# Side-chain replacements in a minibinder against Thermus Smc

The target comes from the chromosome partition protein Smc of Thermus. Its site is mostly helical, with nonpolar side chains lying among arginines and glutamates.

Target sequence: MFHWDDDLERRMRAELARREMWEKPLREEIGRLQLEVWRLKQLVQHLQGDKEALRWKVREVLLERAFPEEELLWAKRVLEEAWLELSLMGSERASEVSQLIHHLERIWNARNPRRSISEPPPPEP

Starting 73-residue minibinder: SSQFGEIAMALLNSERFKQMIEDARKDPEKFELTRGFLEQMKAEAKIMNKDDPEEAKKTAEVFDKLLKELKAR

This is the structural model for those sequences.
Amino acid sequence: MFHWDDDLERRMRAELARREMWEKPLREEIGRLQLEVWRLKQLVQHLQGDKEALRWKVREVLLERAFPEEELLWAKRVLEEAWLELSLMGSERASEVSQLIHHLERIWNARNPRRSISEPPPPEP
Amino acid sequence: SSQFGEIAMALLNSERFKQMIEDARKDPEKFELTRGFLEQMKAEAKIMNKDDPEEAKKTAEVFDKLLKELKAR
């Protein structure tokens, strides 16, 4: 009299072992590729940070050349409106616009060492 | 989206800047200052977006819309 439960259990174990033999190398390869993707993403993030820092310096140079002194005051005023709107929207860009505004202030202060761009000009005639 | 594109959109949506545009239409000095700012920002946005033509086009269109509003009437 055969024990069919024993045969069924043995066949199930053989099938599970067969699946593990095929699946384990695939899981290991997937894991290796996932680690490689993660390392490449970290490198891309680092390089993007360096690129953005360089783009900021280019922008600063362009602004130094773009606006004569009177236009700097107006440019600052307009960028403050953009900064306010972005701040009200909760946008990350608000901090970037604030940095542009501070850069314009640095340019103006370098040209006018005794007077801050943040102070209103005295009335003229 | 790009920094200049978001600046342009913020200005387009700003009621305070819309008031500045209305005041600029009435004052030739403010008109030229505002026009010069918008044209310069449009030019710089083109430089900064040179590697992304779709963003460059979108940003230029928003600045052109702001310039059109300035020149209205």

All structures and effects on binding described here are computational predictions, not measurements. Each trial modifies the best design so far, initially the starting design, and is compared with it.

## Trial 1: leucine in place of Ile7, tyrosine in place of Arg16

Ile7, in the binder's first helix, rests against target Leu79 and Val97. Arg16, in its second, touches target Leu84 and forms a salt bridge with Glu81.

Predicted affinity is far lower, and the variant cannot be placed reliably on the target. Either replacement could be responsible, and neither is kept.

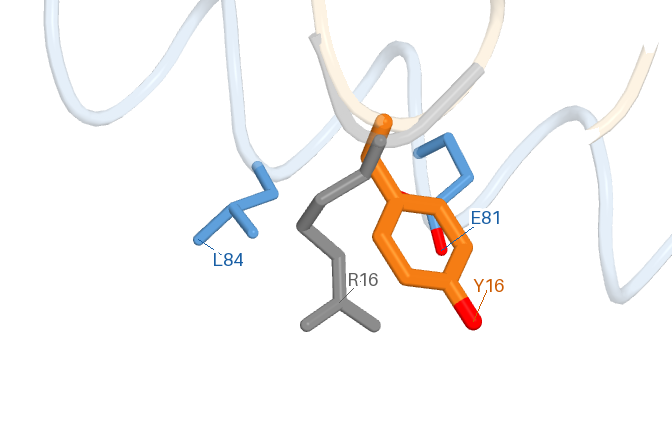
Tyrosine (orange) in place of Arg16 (gray), overlaid on the earlier design's pose, with target Glu81 and Leu84 (blue). These views use one predicted model apiece and draw its polar contacts as dashes; the text counts only contacts that most of the models share.

## Trial 2: leucine in place of Ala10

Ala10, in the binder's first helix, sits against target Ala82, Glu85 and Leu86.

The prediction is a large regression, with no dependable bound structure. A likely reason is that the helices approach closely here, leaving room for a methyl group but little more.

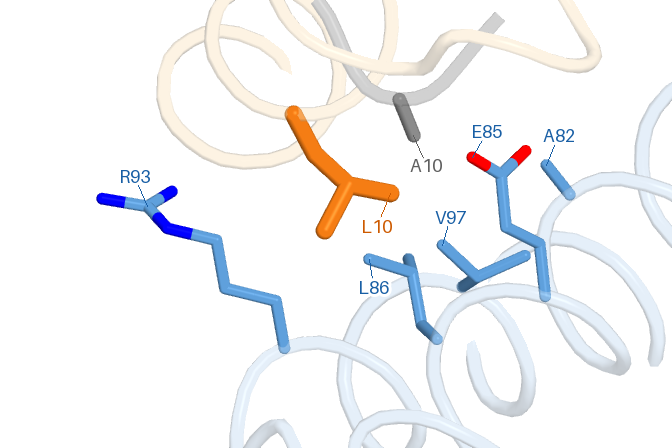
Leucine in place of Ala10, with target Ala82, Glu85, Leu86, Arg93 and Val97.

## Trial 3: glutamine in place of Ser2, histidine in place of Asn13

Binder Ser2, in the opening loop, only grazes target Arg93. Binder Asn13, in the first helix, has similarly faint contact with target Glu85.

The variant is modelled as a weaker binder and is set aside. Both new side chains stay peripheral, but binder Ser1 loses its backbone hydrogen bond to target Arg93, which may explain the decline.

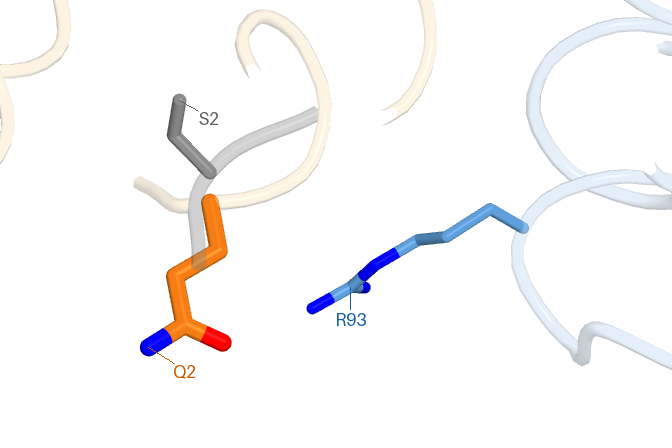
Glutamine in place of Ser2, with target Arg93.

## Trial 4: phenylalanine in place of Met20

Met20, in the binder's second helix, lies against target Trp74, Arg77 and Glu81.

Computed affinity falls sharply, and the binder's placement becomes uncertain. Flexible methionine may follow this surface in a way that a rigid ring cannot.

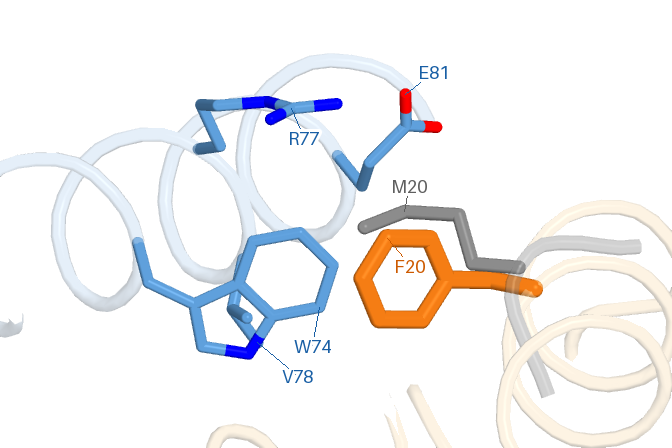
Phenylalanine in place of Met20, with target Trp74, Arg77, Val78 and Glu81.

## Trial 5: phenylalanine in place of Leu33

Leu33, in the binder's third helix, contacts target Glu71 and Trp74.

This replacement is a major step back in predicted binding. No trustworthy complex emerges, so the contacts cannot explain the loss.

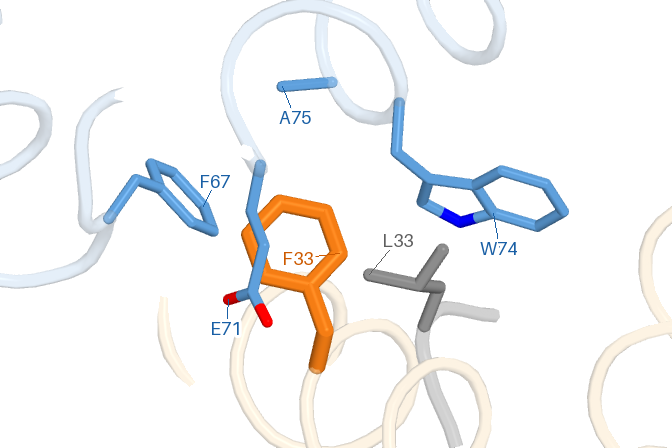
Phenylalanine in place of Leu33, with target Phe67, Glu71, Trp74 and Ala75.

## Trial 6: alanine in place of Arg16, methionine in place of Leu33

Binder Arg16 pairs with target Glu81 and touches Leu84, while binder Leu33 meets target Glu71 and Trp74.

The variant is expected to bind far more weakly, and its position is unresolved. Alanine cannot form a salt bridge and methionine lacks leucine's branching, but their effects cannot be separated here.

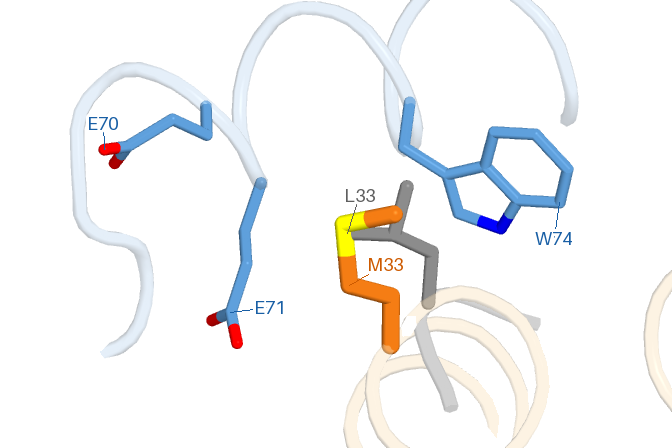
Methionine in place of Leu33, with target Glu70, Glu71 and Trp74.

## Trial 7: tyrosine in place of Leu11

Leu11, in the binder's first helix, nestles against target Val78, Glu81 and Ala82.

Predicted affinity is much lower, with no reliable docking arrangement. Tyrosine's long ring probably needs more space than this stretch of target helix allows.

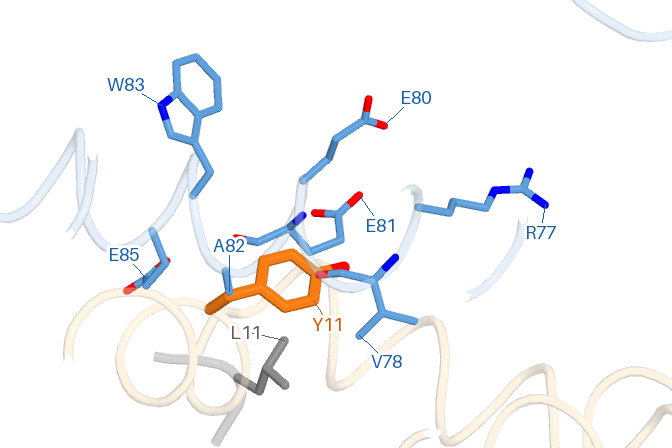
Tyrosine in place of Leu11, overlaid on the earlier design's pose, with target residues including Val78, Glu81 and Ala82.

## Trial 8: glutamate in place of Phe4, methionine in place of Phe37

Phe4, in the binder's first helix, leans on target Arg59. Phe37, in its third, covers target Phe67, Ala75, Val78 and Leu79.

The computed result is a severe regression, and the bound structure is uncertain. Removing two rings may sacrifice nonpolar packing, though neither replacement can be blamed alone.

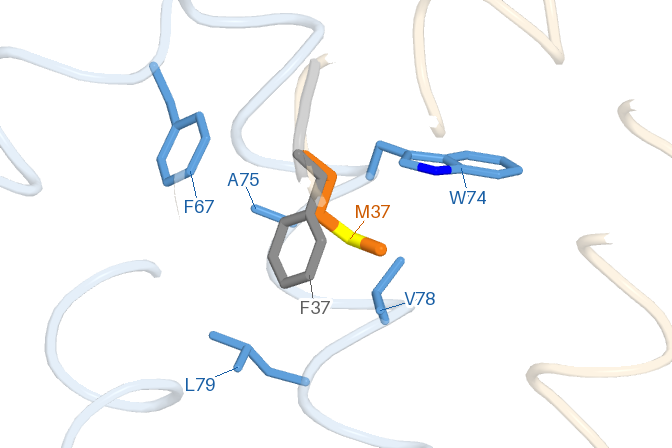
Methionine in place of Phe37, overlaid on the earlier design's pose, with target Phe67, Trp74, Ala75, Val78 and Leu79.

## Trial 9: tryptophan in place of Leu11

The largest aromatic side chain replaces the binder leucine that contacts target Val78, Glu81 and Ala82.

The variant is modelled as a badly compromised binder without a well-defined placement. As with tyrosine, crowding is a plausible cause.

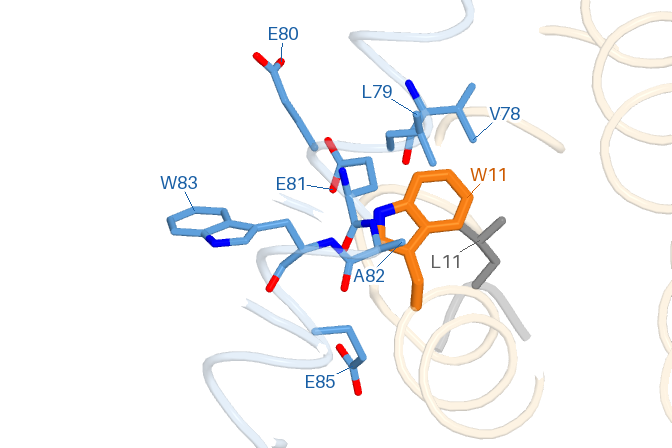
Tryptophan in place of Leu11, overlaid on the earlier design's pose, with target residues including Val78, Glu81 and Ala82.

## Trial 10: isoleucine in place of Ala10, tryptophan in place of Gln40

Binder Ala10 faces target Ala82, Glu85 and Leu86. Gln40, in the binder's third helix, touches target Ala66 and Phe67.

Expected affinity drops steeply, so the starting design remains the best so far. No new contacts can be assigned reliably. Bulk at position 10 is a suspect, given the leucine result, but tryptophan may also contribute.

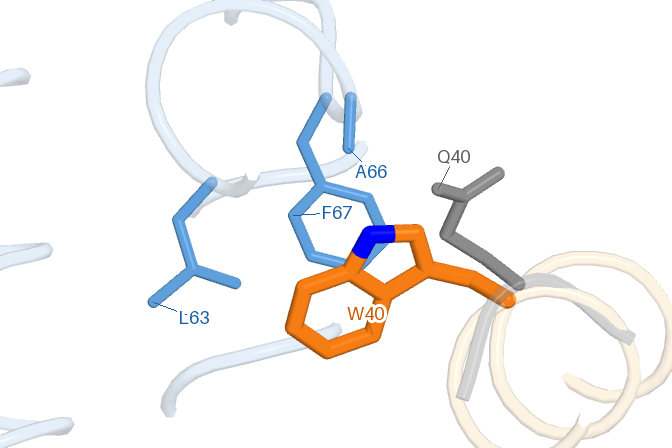
Tryptophan in place of Gln40, overlaid on the earlier design's pose, with target Leu63, Ala66 and Phe67.

## Trial 11: lysine in place of Gln40, aspartate in place of Met48

Binder Gln40 rests on target Ala66 and Phe67. Further along the same binder helix, Met48 touches target Arg55 and Arg59, with a backbone hydrogen bond to Arg55.

The pair improves predicted binding, and both replacements are carried forward. Lys40 retains the packing, adding a hydrogen bond to the backbone of target Ala66 and a salt bridge with Glu71. Asp48 keeps the backbone hydrogen bond and forms salt bridges with both target arginines. Matching the local charges probably helps, although each replacement's share is unknown.

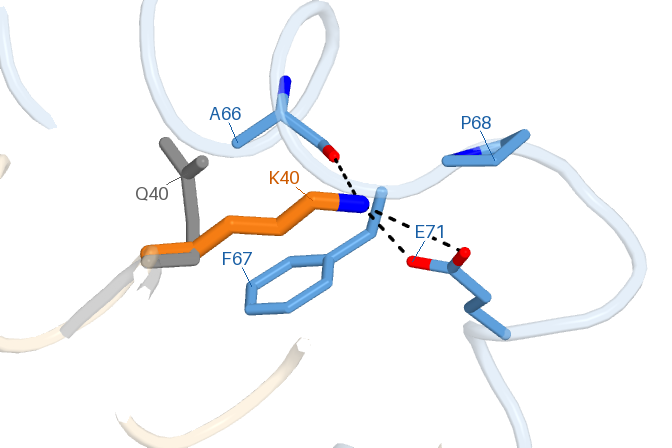
Lysine in place of Gln40, with target Ala66, Phe67, Pro68 and Glu71.

## Trial 12: methionine in place of Leu33, leucine in place of Phe37

Binder Leu33 contacts target Glu71 and Trp74. One turn away, binder Phe37 spans target Phe67, Ala75, Val78 and Leu79.

The variant is predicted to bind far more weakly than the best design so far. Met33 adds contact with target Glu70, but Leu37 no longer reaches target Leu79, and binder Glu44 loses target Leu62. Poorer coverage of the nonpolar surface may be responsible, though neither replacement is tested alone.

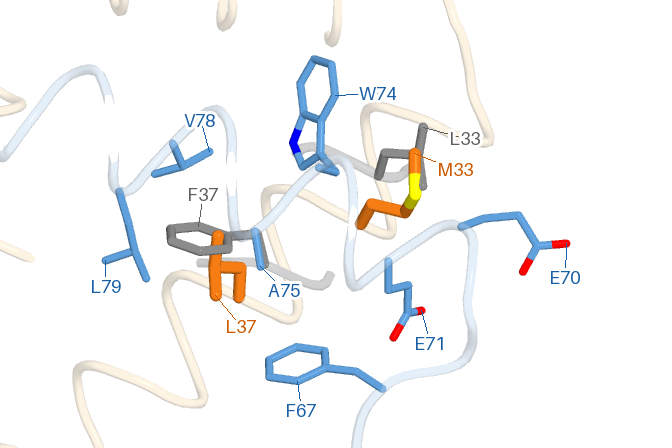
Leucine in place of Phe37 and methionine in place of Leu33, with target residues including Phe67, Glu70, Trp74 and Leu79.

## Trial 13: tryptophan in place of Leu11

This replacement is now made alongside binder Lys40 and Asp48, again removing the leucine that meets target Val78, Glu81 and Ala82.

Computed affinity is far lower, and the complex again lacks a dependable arrangement. The added salt bridges apparently cannot offset a poor fit here.

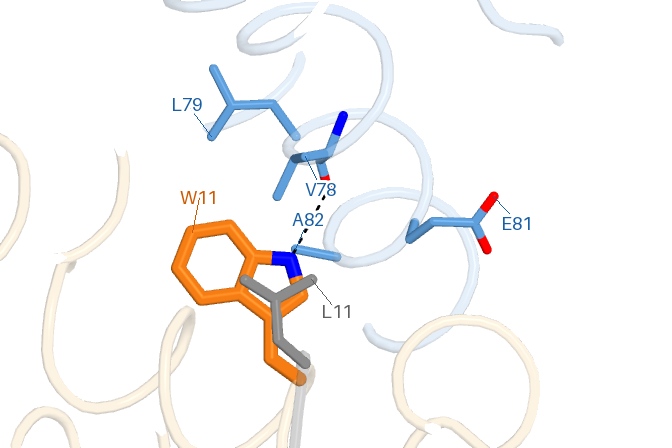
Tryptophan in place of Leu11, with target Val78, Leu79, Glu81 and Ala82.

## Trial 14: isoleucine in place of Glu44

Glu44, in the binder's third helix, lies against target Leu62.

The prediction is an improvement, and Ile44 joins Lys40 and Asp48 in the best design so far. It touches both Leu62 and Leu63 of the target, which probably suit a hydrocarbon neighbour better than a charged one.

Elsewhere, binder Phe4 gains contact with target Leu100, and binder Met41 with target Phe67. Binder Gln3 shifts its hydrogen bond with target Glu96 to that residue's backbone, while binder Glu6 loses its bond to target Ser91.

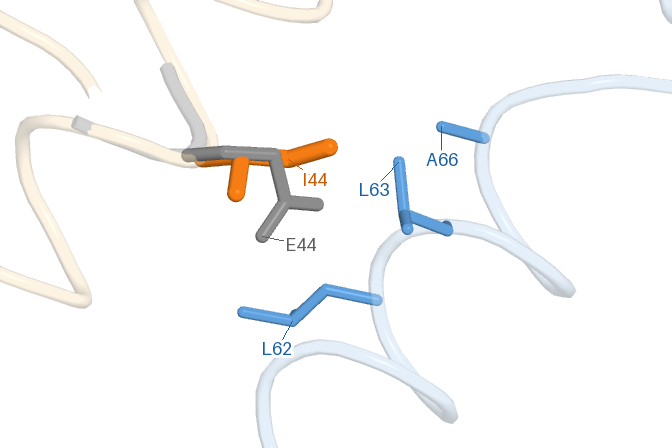
Isoleucine in place of Glu44, with target Leu62, Leu63 and Ala66.

## Trial 15: tryptophan in place of Ala10

A double ring now occupies the binder position where alanine meets target Ala82, Glu85 and Leu86.

The variant is modelled as a much poorer binder. Trp10 keeps those contacts and adds target Glu81, and binder Met20 gains target Val78. However, binder Leu11 loses its hold on target Val78, Glu81 and Ala82. The ring seems to make room for itself at its neighbour's expense.

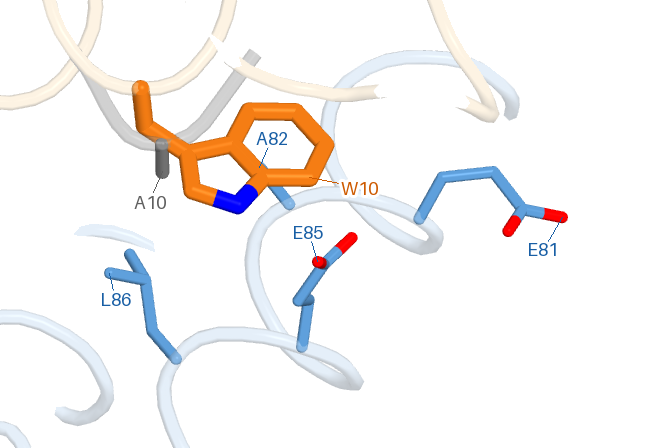
Tryptophan in place of Ala10, with target Glu81, Ala82, Glu85 and Leu86.

## Trial 16: isoleucine in place of Arg16

Binder Arg16 lies along target Glu81 and Leu84, forming a salt bridge with the glutamate.

Predicted affinity is similar, and arginine stays. Ile16 touches only target Glu81, without the salt bridge. Binder Leu11 and Met20 lose contact with that glutamate, and binder Ser14 with target Glu85. These interactions appear dispensable in this design.

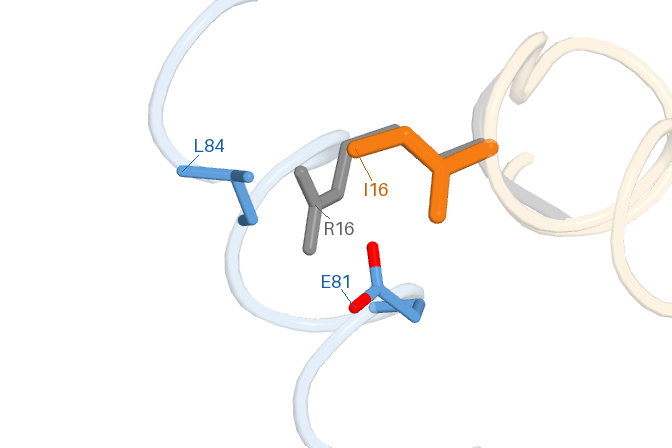
Isoleucine in place of Arg16, with target Glu81 and Leu84.

## Trial 17: tyrosine in place of Leu33

A hydroxyl-bearing ring replaces the binder leucine beside target Glu71 and Trp74.

Computed binding is essentially unchanged, and leucine is retained. Tyr33 meets the same two residues, so ring size alone is unlikely to explain the phenylalanine result. The hydroxyl or the replacements adopted since then might matter, but the contacts do not settle it.

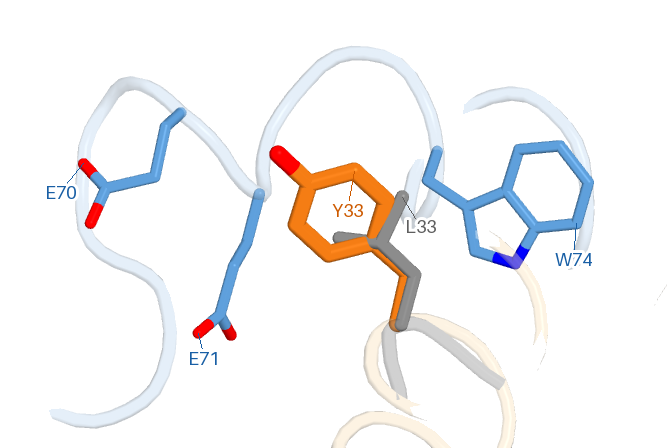
Tyrosine in place of Leu33, with target Glu70, Glu71 and Trp74.

## Trial 18: tryptophan in place of Phe37

Binder Phe37 occupies the patch formed by target Phe67, Ala75, Val78 and Leu79.

The variant is expected to be a weaker binder and is not kept. Trp37 touches the same residues, but distant contacts shift. Binder Ser1 loses its hydrogen bond to target Arg93, and binder Phe4 leaves target Leu100. Binder Gln3 trades its hydrogen bond to target Arg59 for packing and gains bonds to target Glu96 and Gln99. The larger ring may alter how the whole binder sits.

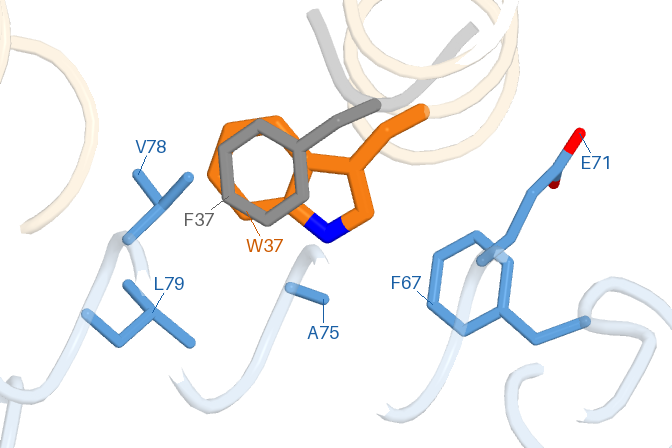
Tryptophan in place of Phe37, with target Phe67, Glu71, Ala75, Val78 and Leu79.

## The final design

The best design overall has lysine in place of Gln40, isoleucine in place of Glu44 and aspartate in place of Met48. It is predicted to bind far better than the starting design, and its interface is modelled with confidence.

Final sequence: SSQFGEIAMALLNSERFKQMIEDARKDPEKFELTRGFLEKMKAIAKIDNKDDPEEAKKTAEVFDKLLKELKAR

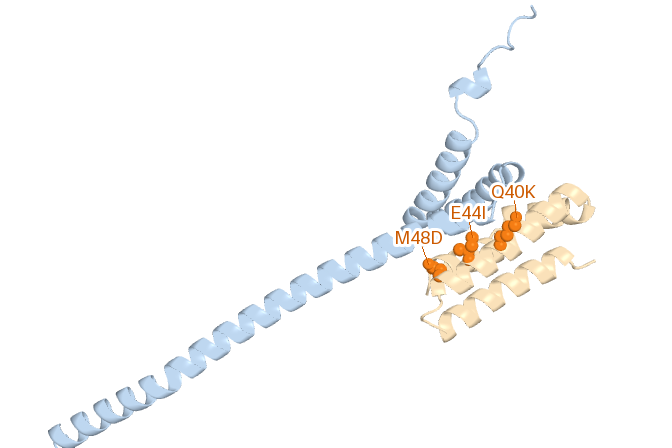
The final complex, with the target pale blue, the binder pale orange and side chains that differ from the start as orange spheres.

## What this target wants from a binder

The predictions favor a nonpolar core of binder Ala10, Leu11, Met20 and Phe37 against the target helix that carries Trp74, Val78 and Ala82. Among the residues tried, they prefer a tiny side chain at 10, a medium aliphatic one at 11, flexible methionine at 20 and a phenyl ring at 37.

Along the binder's third helix, they favor a hydrophobic residue at 44, facing target Leu62 and Leu63. They also favor the combination of a positive charge at 40, near target Glu71, and a negative charge at 48, near target Arg55 and Arg59.

Binder positions 16 and 33 tolerate isoleucine and tyrosine respectively, without predicted gain. The predictions argue against enlarging Ala10, placing aromatic rings at 11 or 20, or exchanging Phe37 for tryptophan. Phenylalanine at 33 is disfavored in the starting design, and smaller residues at 37 also look risky, although they are tested only in paired replacements.